Researcher: The target is the TnpV protein of Agathobacter rectalis, or possibly one domain of it: MNMELDYMQSGDYLIPNIVPNQQSNEPLGRMARLHRRWLETKHHGNFTALLMQGVLEDTCLEVGHKAEAEIDRLMEKMMKEENVTEELKRQDQMEWVRQVNNIKARAEEIVLETIVYTL

The starting binder is a nanobody, numbered straight along its chain rather than by an antibody scheme: QVQLQESGGGLVQAGGSLRLSCAVSGIAASDINVYWYRQAPGKQRELVAIIFTDGETNYADSAKGRFTISRDNTKNTVYLQMDNLKPEDTAVYYCNAYYDDDEYWGQGTQVTVSS

Predicted complex (target, then binder):
Amino acid sequence: MNMELDYMQSGDYLIPNIVPNQQSNEPLGRMARLHRRWLETKHHGNFTALLMQGVLEDTCLEVGHKAEAEIDRLMEKMMKEENVTEELKRQDQMEWVRQVNNIKARAEEIVLETIVYTL
Amino acid sequence: QVQLQESGGGLVQAGGSLRLSCAVSGIAASDINVYWYRQAPGKQRELVAIIFTDGETNYADSAKGRFTISRDNTKNTVYLQMDNLKPEDTAVYYCNAYYDDDEYWGQGTQVTVSS
């Protein structure tokens, strides 16, 4: 964290503008919301500490972004490993969709246990 | 026909070690992602570890640093080496794989860790 002293205008005055650590206004995605709820219900001490430090929402956003990136990585990897290809999509689009959805569900289970539901 | 069969469970004292085996038949173990799950009484089944076809491994937080998943292609078997066992590790352990749009499970092997 870098804190810089500058000034902002308030009416006719210049006052010091101290910019504290800012939490993002980004709404929590699903994985971030799952992490938040898991902290709140299973790890209340950690939840309260992060809330009092003013970093709870940013912590959950970070976990959520990491989780979504890992889901994407695992999806690509598993689709390649299981031969879920553009050729399959062309031959049988409904089967391709079914296999992609199955892979996504399995990738999400992995990410929940390895990233989202961890401290 | 793909089949998975676990072995190696048993009773062990806390701090001890066990090695579980998942014998794979009907397909090369290197052609499937193999998962280890466990289920303790009164708890939901939880993921423990994964070994992917390319050899990458992932671990649940409860297993990191104590358990190691590995594969021996000549024996067509996936192993879960469990070290520094704790009473909380007491569960039925299952291996699992997905192949050709079907899901396969072994029968499970009981691990009991006494304090």

How does it sit?

Modeller: All structures and outcomes here are computed predictions, not measurements. The nanobody lies against a mostly helical surface. Its CDR2 loop meets target L74, K77, M78 and nearby charges, while CDR3 reaches target R98 and R106. In CDR1, N33 hydrogen-bonds to target E81. Binder Y35, L47 and I50 gather around target I110, and framework Y37 hydrogen-bonds to target E109.

Researcher: Binder E56 in CDR2 forms salt bridges with target R73 and K77, though it lies near target E70. Does E to Y at position 56 leave binding unchanged?

Modeller: No, predicted binding falls sharply, and the mutant has no reliable pose. Tyrosine cannot pair its charge with those two basic residues, which probably matters more than escaping repulsion from E70.

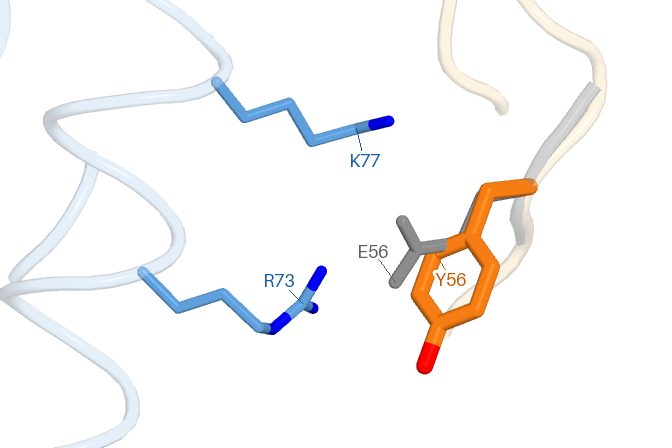
E to Y at position 56, overlaid on the earlier pose near target R73 and K77, with the old side chain gray, the new one orange and target residues blue. In every panel, a dashed line is a polar contact in that particular model; the text follows the consensus of the predictions, so the two can differ.

Researcher: Binder Y35 in CDR1 rests against target I110. Does Y to E at position 35 hurt binding?

Modeller: Yes, it is predicted to hurt badly, leaving no convincing placement. A charged carboxylate is likely a poor substitute for an aromatic ring over a hydrophobic side chain.

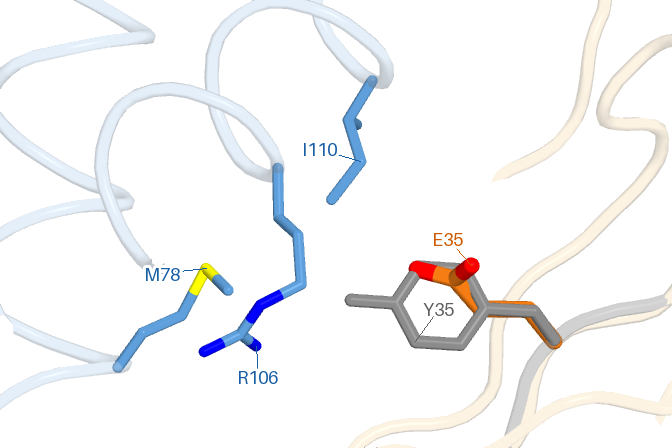
Y to E at position 35, overlaid on the earlier pose near target M78, R106 and I110.

Researcher: Binder Y98 in CDR3 lies against target R106. Is binding lower or higher after Y to H at position 98?

Modeller: Much lower in the prediction, with an uncertain pose. Histidine's smaller, more polar ring may cover the arginine less well.

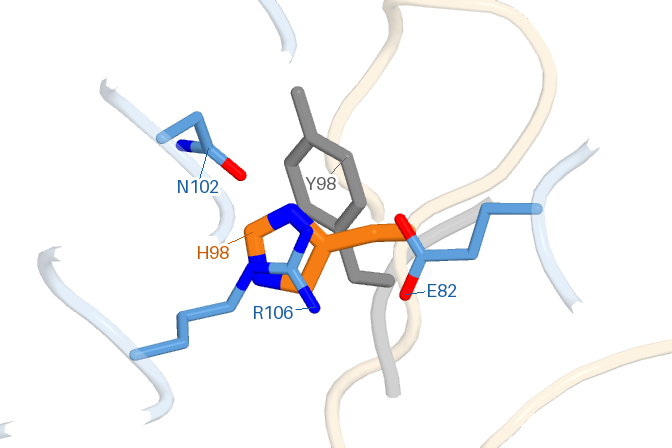
Y to H at position 98, with target E82, N102 and R106.

Researcher: Binder D54 in CDR2 makes a salt bridge to target K77 but sits near target E81. Is the mutant with D to G at position 54 better, worse or the same as the best design so far?

Modeller: Far worse, as modelled, and it cannot be placed with confidence. Glycine gives up the salt bridge and may also loosen the loop.

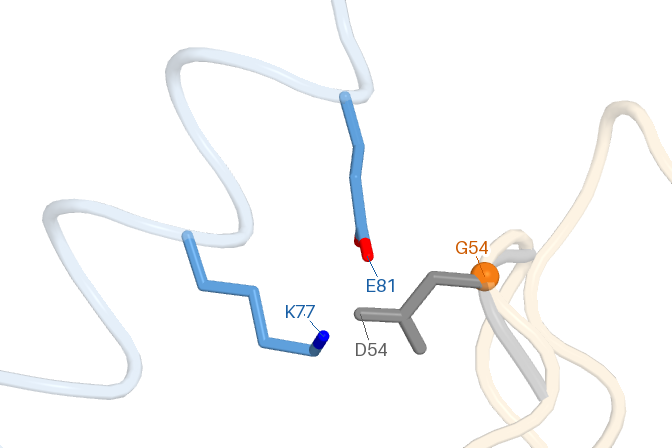
D to G at position 54, overlaid on the earlier pose near target K77 and E81.

Researcher: Back at the binder tyrosine against target R106, does Y to W at position 98 leave binding unchanged?

Modeller: No, computed binding drops steeply, and no dependable pose emerges. Being aromatic is apparently not enough, and the larger ring may not fit.

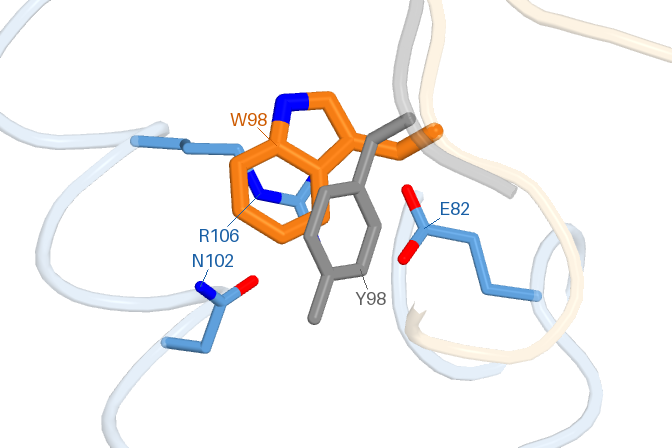
Y to W at position 98, with target E82, N102 and R106.

Researcher: Does D to W at position 54, replacing the binder's partner for target K77, hurt binding?

Modeller: Yes, severely in the model, which finds no trustworthy arrangement. Tryptophan removes the charge pair and probably crowds a polar spot.

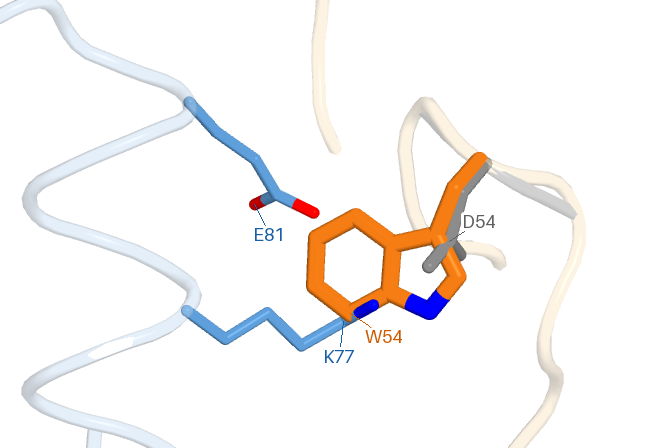
D to W at position 54, overlaid on the earlier pose near target K77 and E81.

Researcher: Is binding lower or higher after Y to K at position 98, where the binder's ring meets target R106?

Modeller: Predicted binding is far lower, and the pose is unresolved. Lysine lacks the flat face that suits arginine and would bring a positive charge near another.

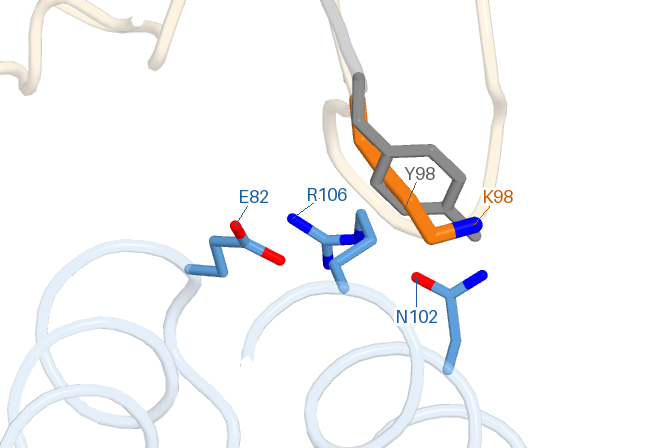
Y to K at position 98, with target E82, N102 and R106.

Researcher: Binder F52 in CDR2 nestles against target L74, K77 and M78. How does F to E at position 52 compare with the best design so far?

Modeller: It is predicted to be much worse, with no credible pose. Leucine, methionine and the stem of lysine offer a greasy patch, where burying a carboxylate is probably costly.

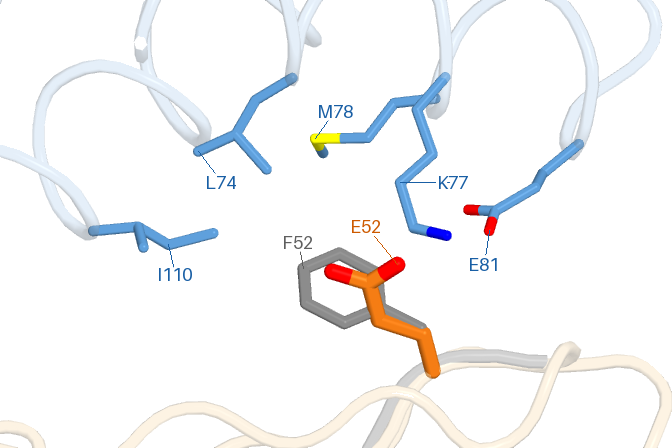
F to E at position 52, overlaid on the earlier pose near target L74, K77, M78, E81 and I110.

Researcher: Binder T53 in CDR2 hydrogen-bonds to target E81. Does T to I at position 53 leave binding unchanged?

Modeller: No, modelled binding goes down. Isoleucine still touches E81 but has no hydroxyl to offer it, so the lost hydrogen bond is the likely cost.

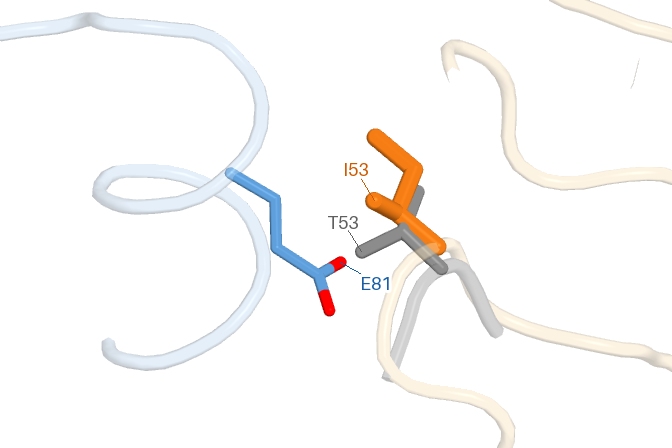
T to I at position 53, with target E81.

Researcher: Binder N58 in CDR2 only grazes target E70, I110 and T114. Does N to Y at position 58 hurt binding?

Modeller: Yes, the predicted loss is large, and the placement becomes unreliable. There may be too little room for a ring, even though the original contacts are light.

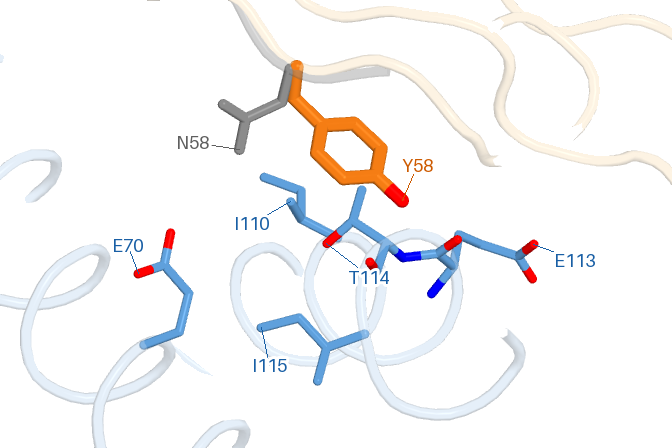
N to Y at position 58, overlaid on the earlier pose near target E70, I110, E113, T114 and I115.

Researcher: Is binding lower or higher after F to Q at position 52, the binder's contact with target L74, K77 and M78?

Modeller: Far lower by prediction, again without a settled pose. Neutral glutamine fares badly just as glutamate does, which points to the missing hydrophobic ring rather than charge alone.

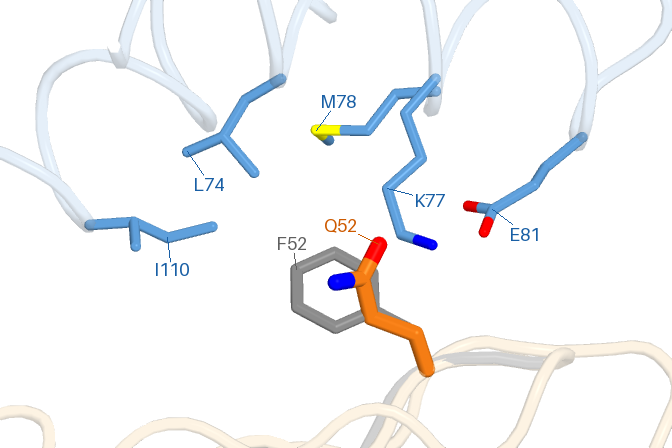
F to Q at position 52, overlaid on the earlier pose near target L74, K77, M78, E81 and I110.

Researcher: Binder D54 has both target K77 and E81 nearby. Is D to R at position 54 better, worse or the same as the best design so far?

Modeller: Much worse in the prediction, with no clear docking. Arginine could in principle pair with E81, but it is long and would likely repel K77.

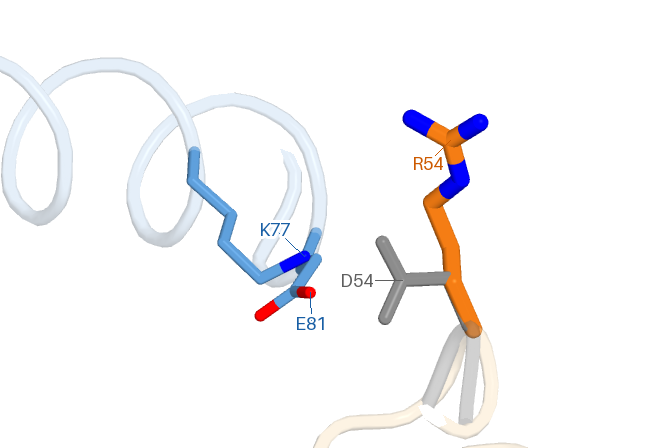
D to R at position 54, overlaid on the earlier pose near target K77 and E81.

Researcher: Does N to S at position 58, where the binder brushes target E70, I110 and T114, leave binding unchanged?

Modeller: No, predicted binding goes up, and this mutant becomes the best design so far. Serine keeps only a faint touch on T114, so no new bond explains the gain. Taken with the tyrosine result, it suggests a small side chain lets the surfaces settle together.

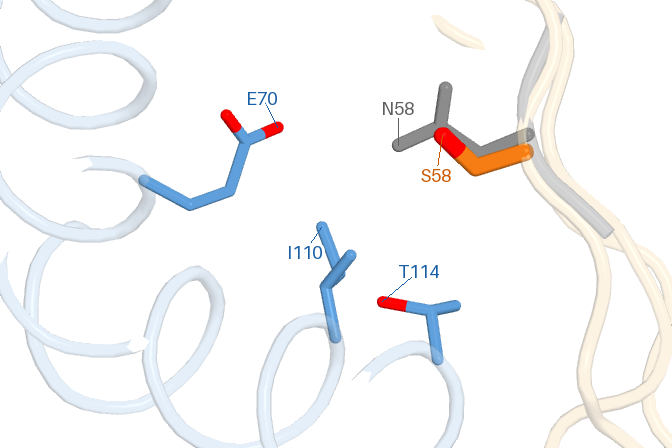
N to S at position 58, with target E70, I110 and T114.

Researcher: With S58 carried forward, binder T53 still hydrogen-bonds to target E81. Does T to I at position 53 hurt binding now?

Modeller: Yes, and this time the predicted drop is large. Isoleucine again leans on E81 without bonding to it. Binder F52 picks up contact with target M78 relative to the S58 design, but that apparently cannot compensate.

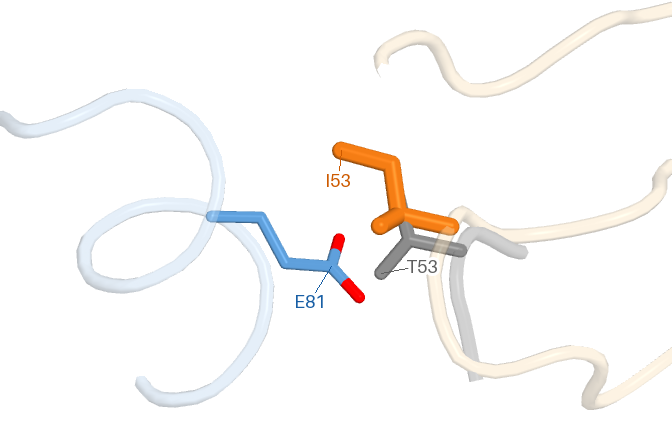
T to I at position 53, with target E81.

Researcher: In the best design so far, binder D101 in CDR3 touches target Q99 and lies near target E95. Is binding lower or higher after D to G at position 101?

Modeller: Higher, as computed, so G101 joins S58 in the best design so far. The glycine backbone hydrogen-bonds to target R98, and binder Y35 gains a hydrogen bond to target R106. Removing the acid probably eases repulsion from E95, and glycine's flexibility may let the loop sit closer.

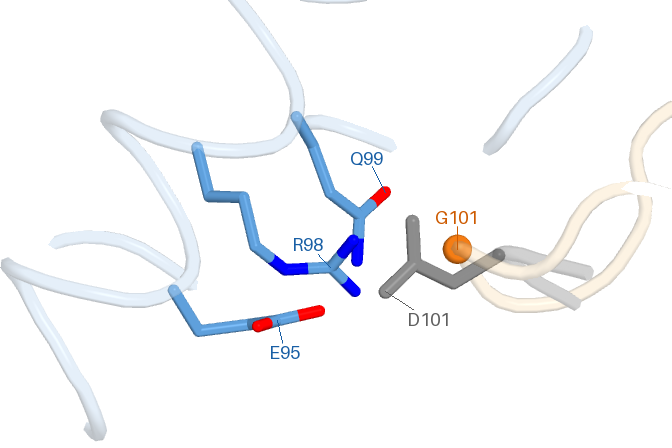
D to G at position 101, with target E95, R98 and Q99.

Researcher: Binder D54 still pairs with target K77, close to target E81. Is D to E at position 54 better, worse or the same as the best design so far?

Modeller: Far worse in the model. Glutamate keeps both the salt bridge and the proximity to E81, so the contacts do not explain it. Since all four replacements here fare badly, aspartate's short reach may matter along with its charge.

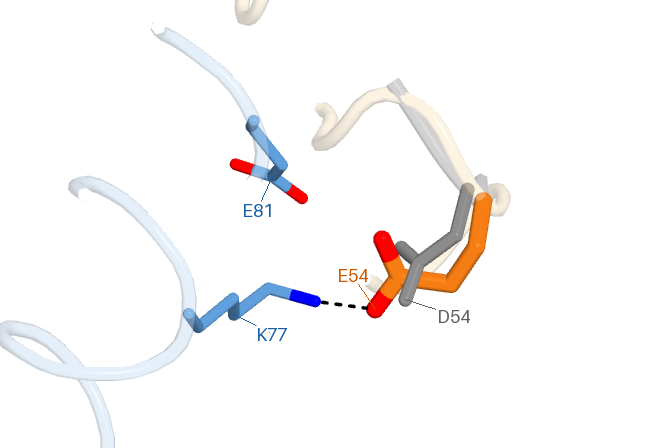
D to E at position 54, with target K77 and E81.

Researcher: Binder Y98 now lies against both target N102 and R106. Does Y to E at position 98 leave binding unchanged?

Modeller: No, predicted binding falls a long way, and the pose is doubtful. Even a charge opposite to arginine's is no substitute. Together with H, W and K, this suggests the site depends on tyrosine's particular shape and chemistry.

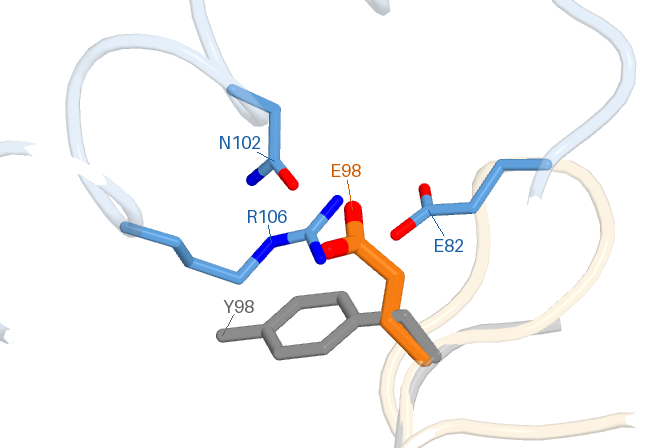
Y to E at position 98, overlaid on the earlier pose near target E82, N102 and R106.

Researcher: Binder G101 hydrogen-bonds through its backbone to target R98. Does G to L at position 101 hurt binding?

Modeller: Yes, heavily by prediction, with no firm placement. Leucine is uncharged too, so removing the original acid is not sufficient. Its bulk or its more restricted backbone probably prevents the approach glycine allows.

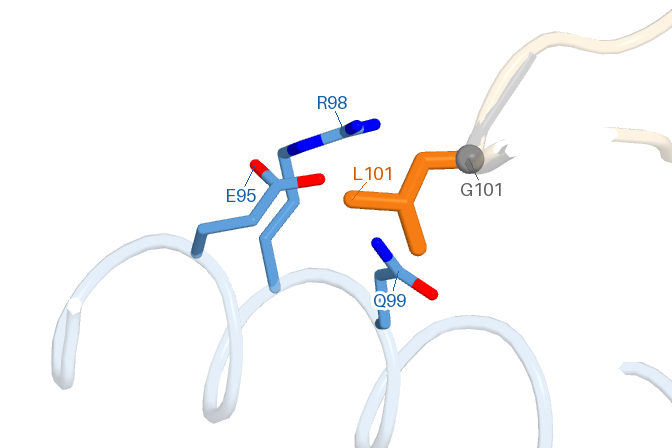
G to L at position 101, overlaid on the earlier pose near target E95, R98 and Q99.

Researcher: Binder Y59 in CDR2 just skims target T114. Is binding lower or higher after Y to S at position 59?

Modeller: Neither; predicted binding is essentially the same, and the replacement is not kept. Serine has only glancing contact with target E113 and T114, so this side chain seems to contribute little.

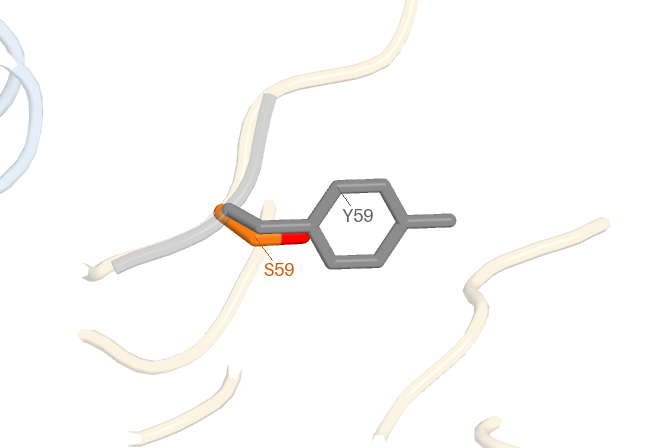
Y to S at position 59, with no target residue close enough to be drawn.

Researcher: Which design is best overall?

Modeller: The one combining N to S at position 58 with D to G at position 101. It is predicted to bind far better than the start, with a confidently modelled interface.

Its sequence is: QVQLQESGGGLVQAGGSLRLSCAVSGIAASDINVYWYRQAPGKQRELVAIIFTDGETSYADSAKGRFTISRDNTKNTVYLQMDNLKPEDTAVYYCNAYYDGDEYWGQGTQVTVSS

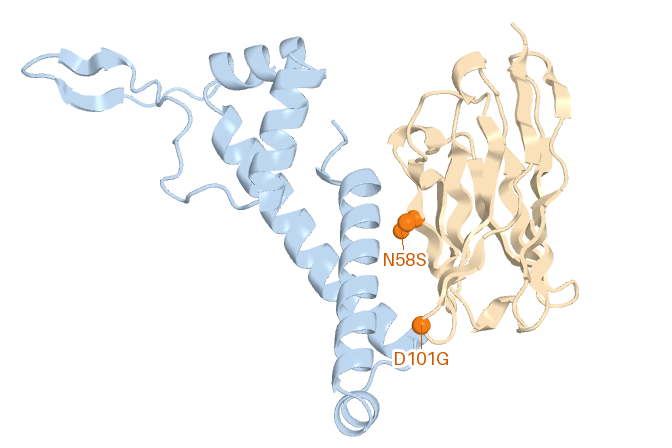
The final complex, with the target pale blue, the binder pale orange and the side chains that differ from the start as orange spheres.

Researcher: What does this target want from a binder?

Modeller: The predictions favor binder F52 on the greasy patch at target L74 and M78, Y35 at target I110 and R106, and Y98 against target N102 and R106. They favor acids facing target R73 and K77, namely binder E56 and specifically aspartate at 54, and a hydrogen-bond donor such as T53 for target E81. Binder N33, Y37, L47, I50 and D61 also make contacts, but their importance is untested.

Small residues do best at binder positions 58 and 101, while 59 tolerates serine. The predictions argue against bulk at 58 or 101, polar replacements for the aromatic contacts, and giving up a salt bridge or hydrogen bond for a larger hydrophobic side chain.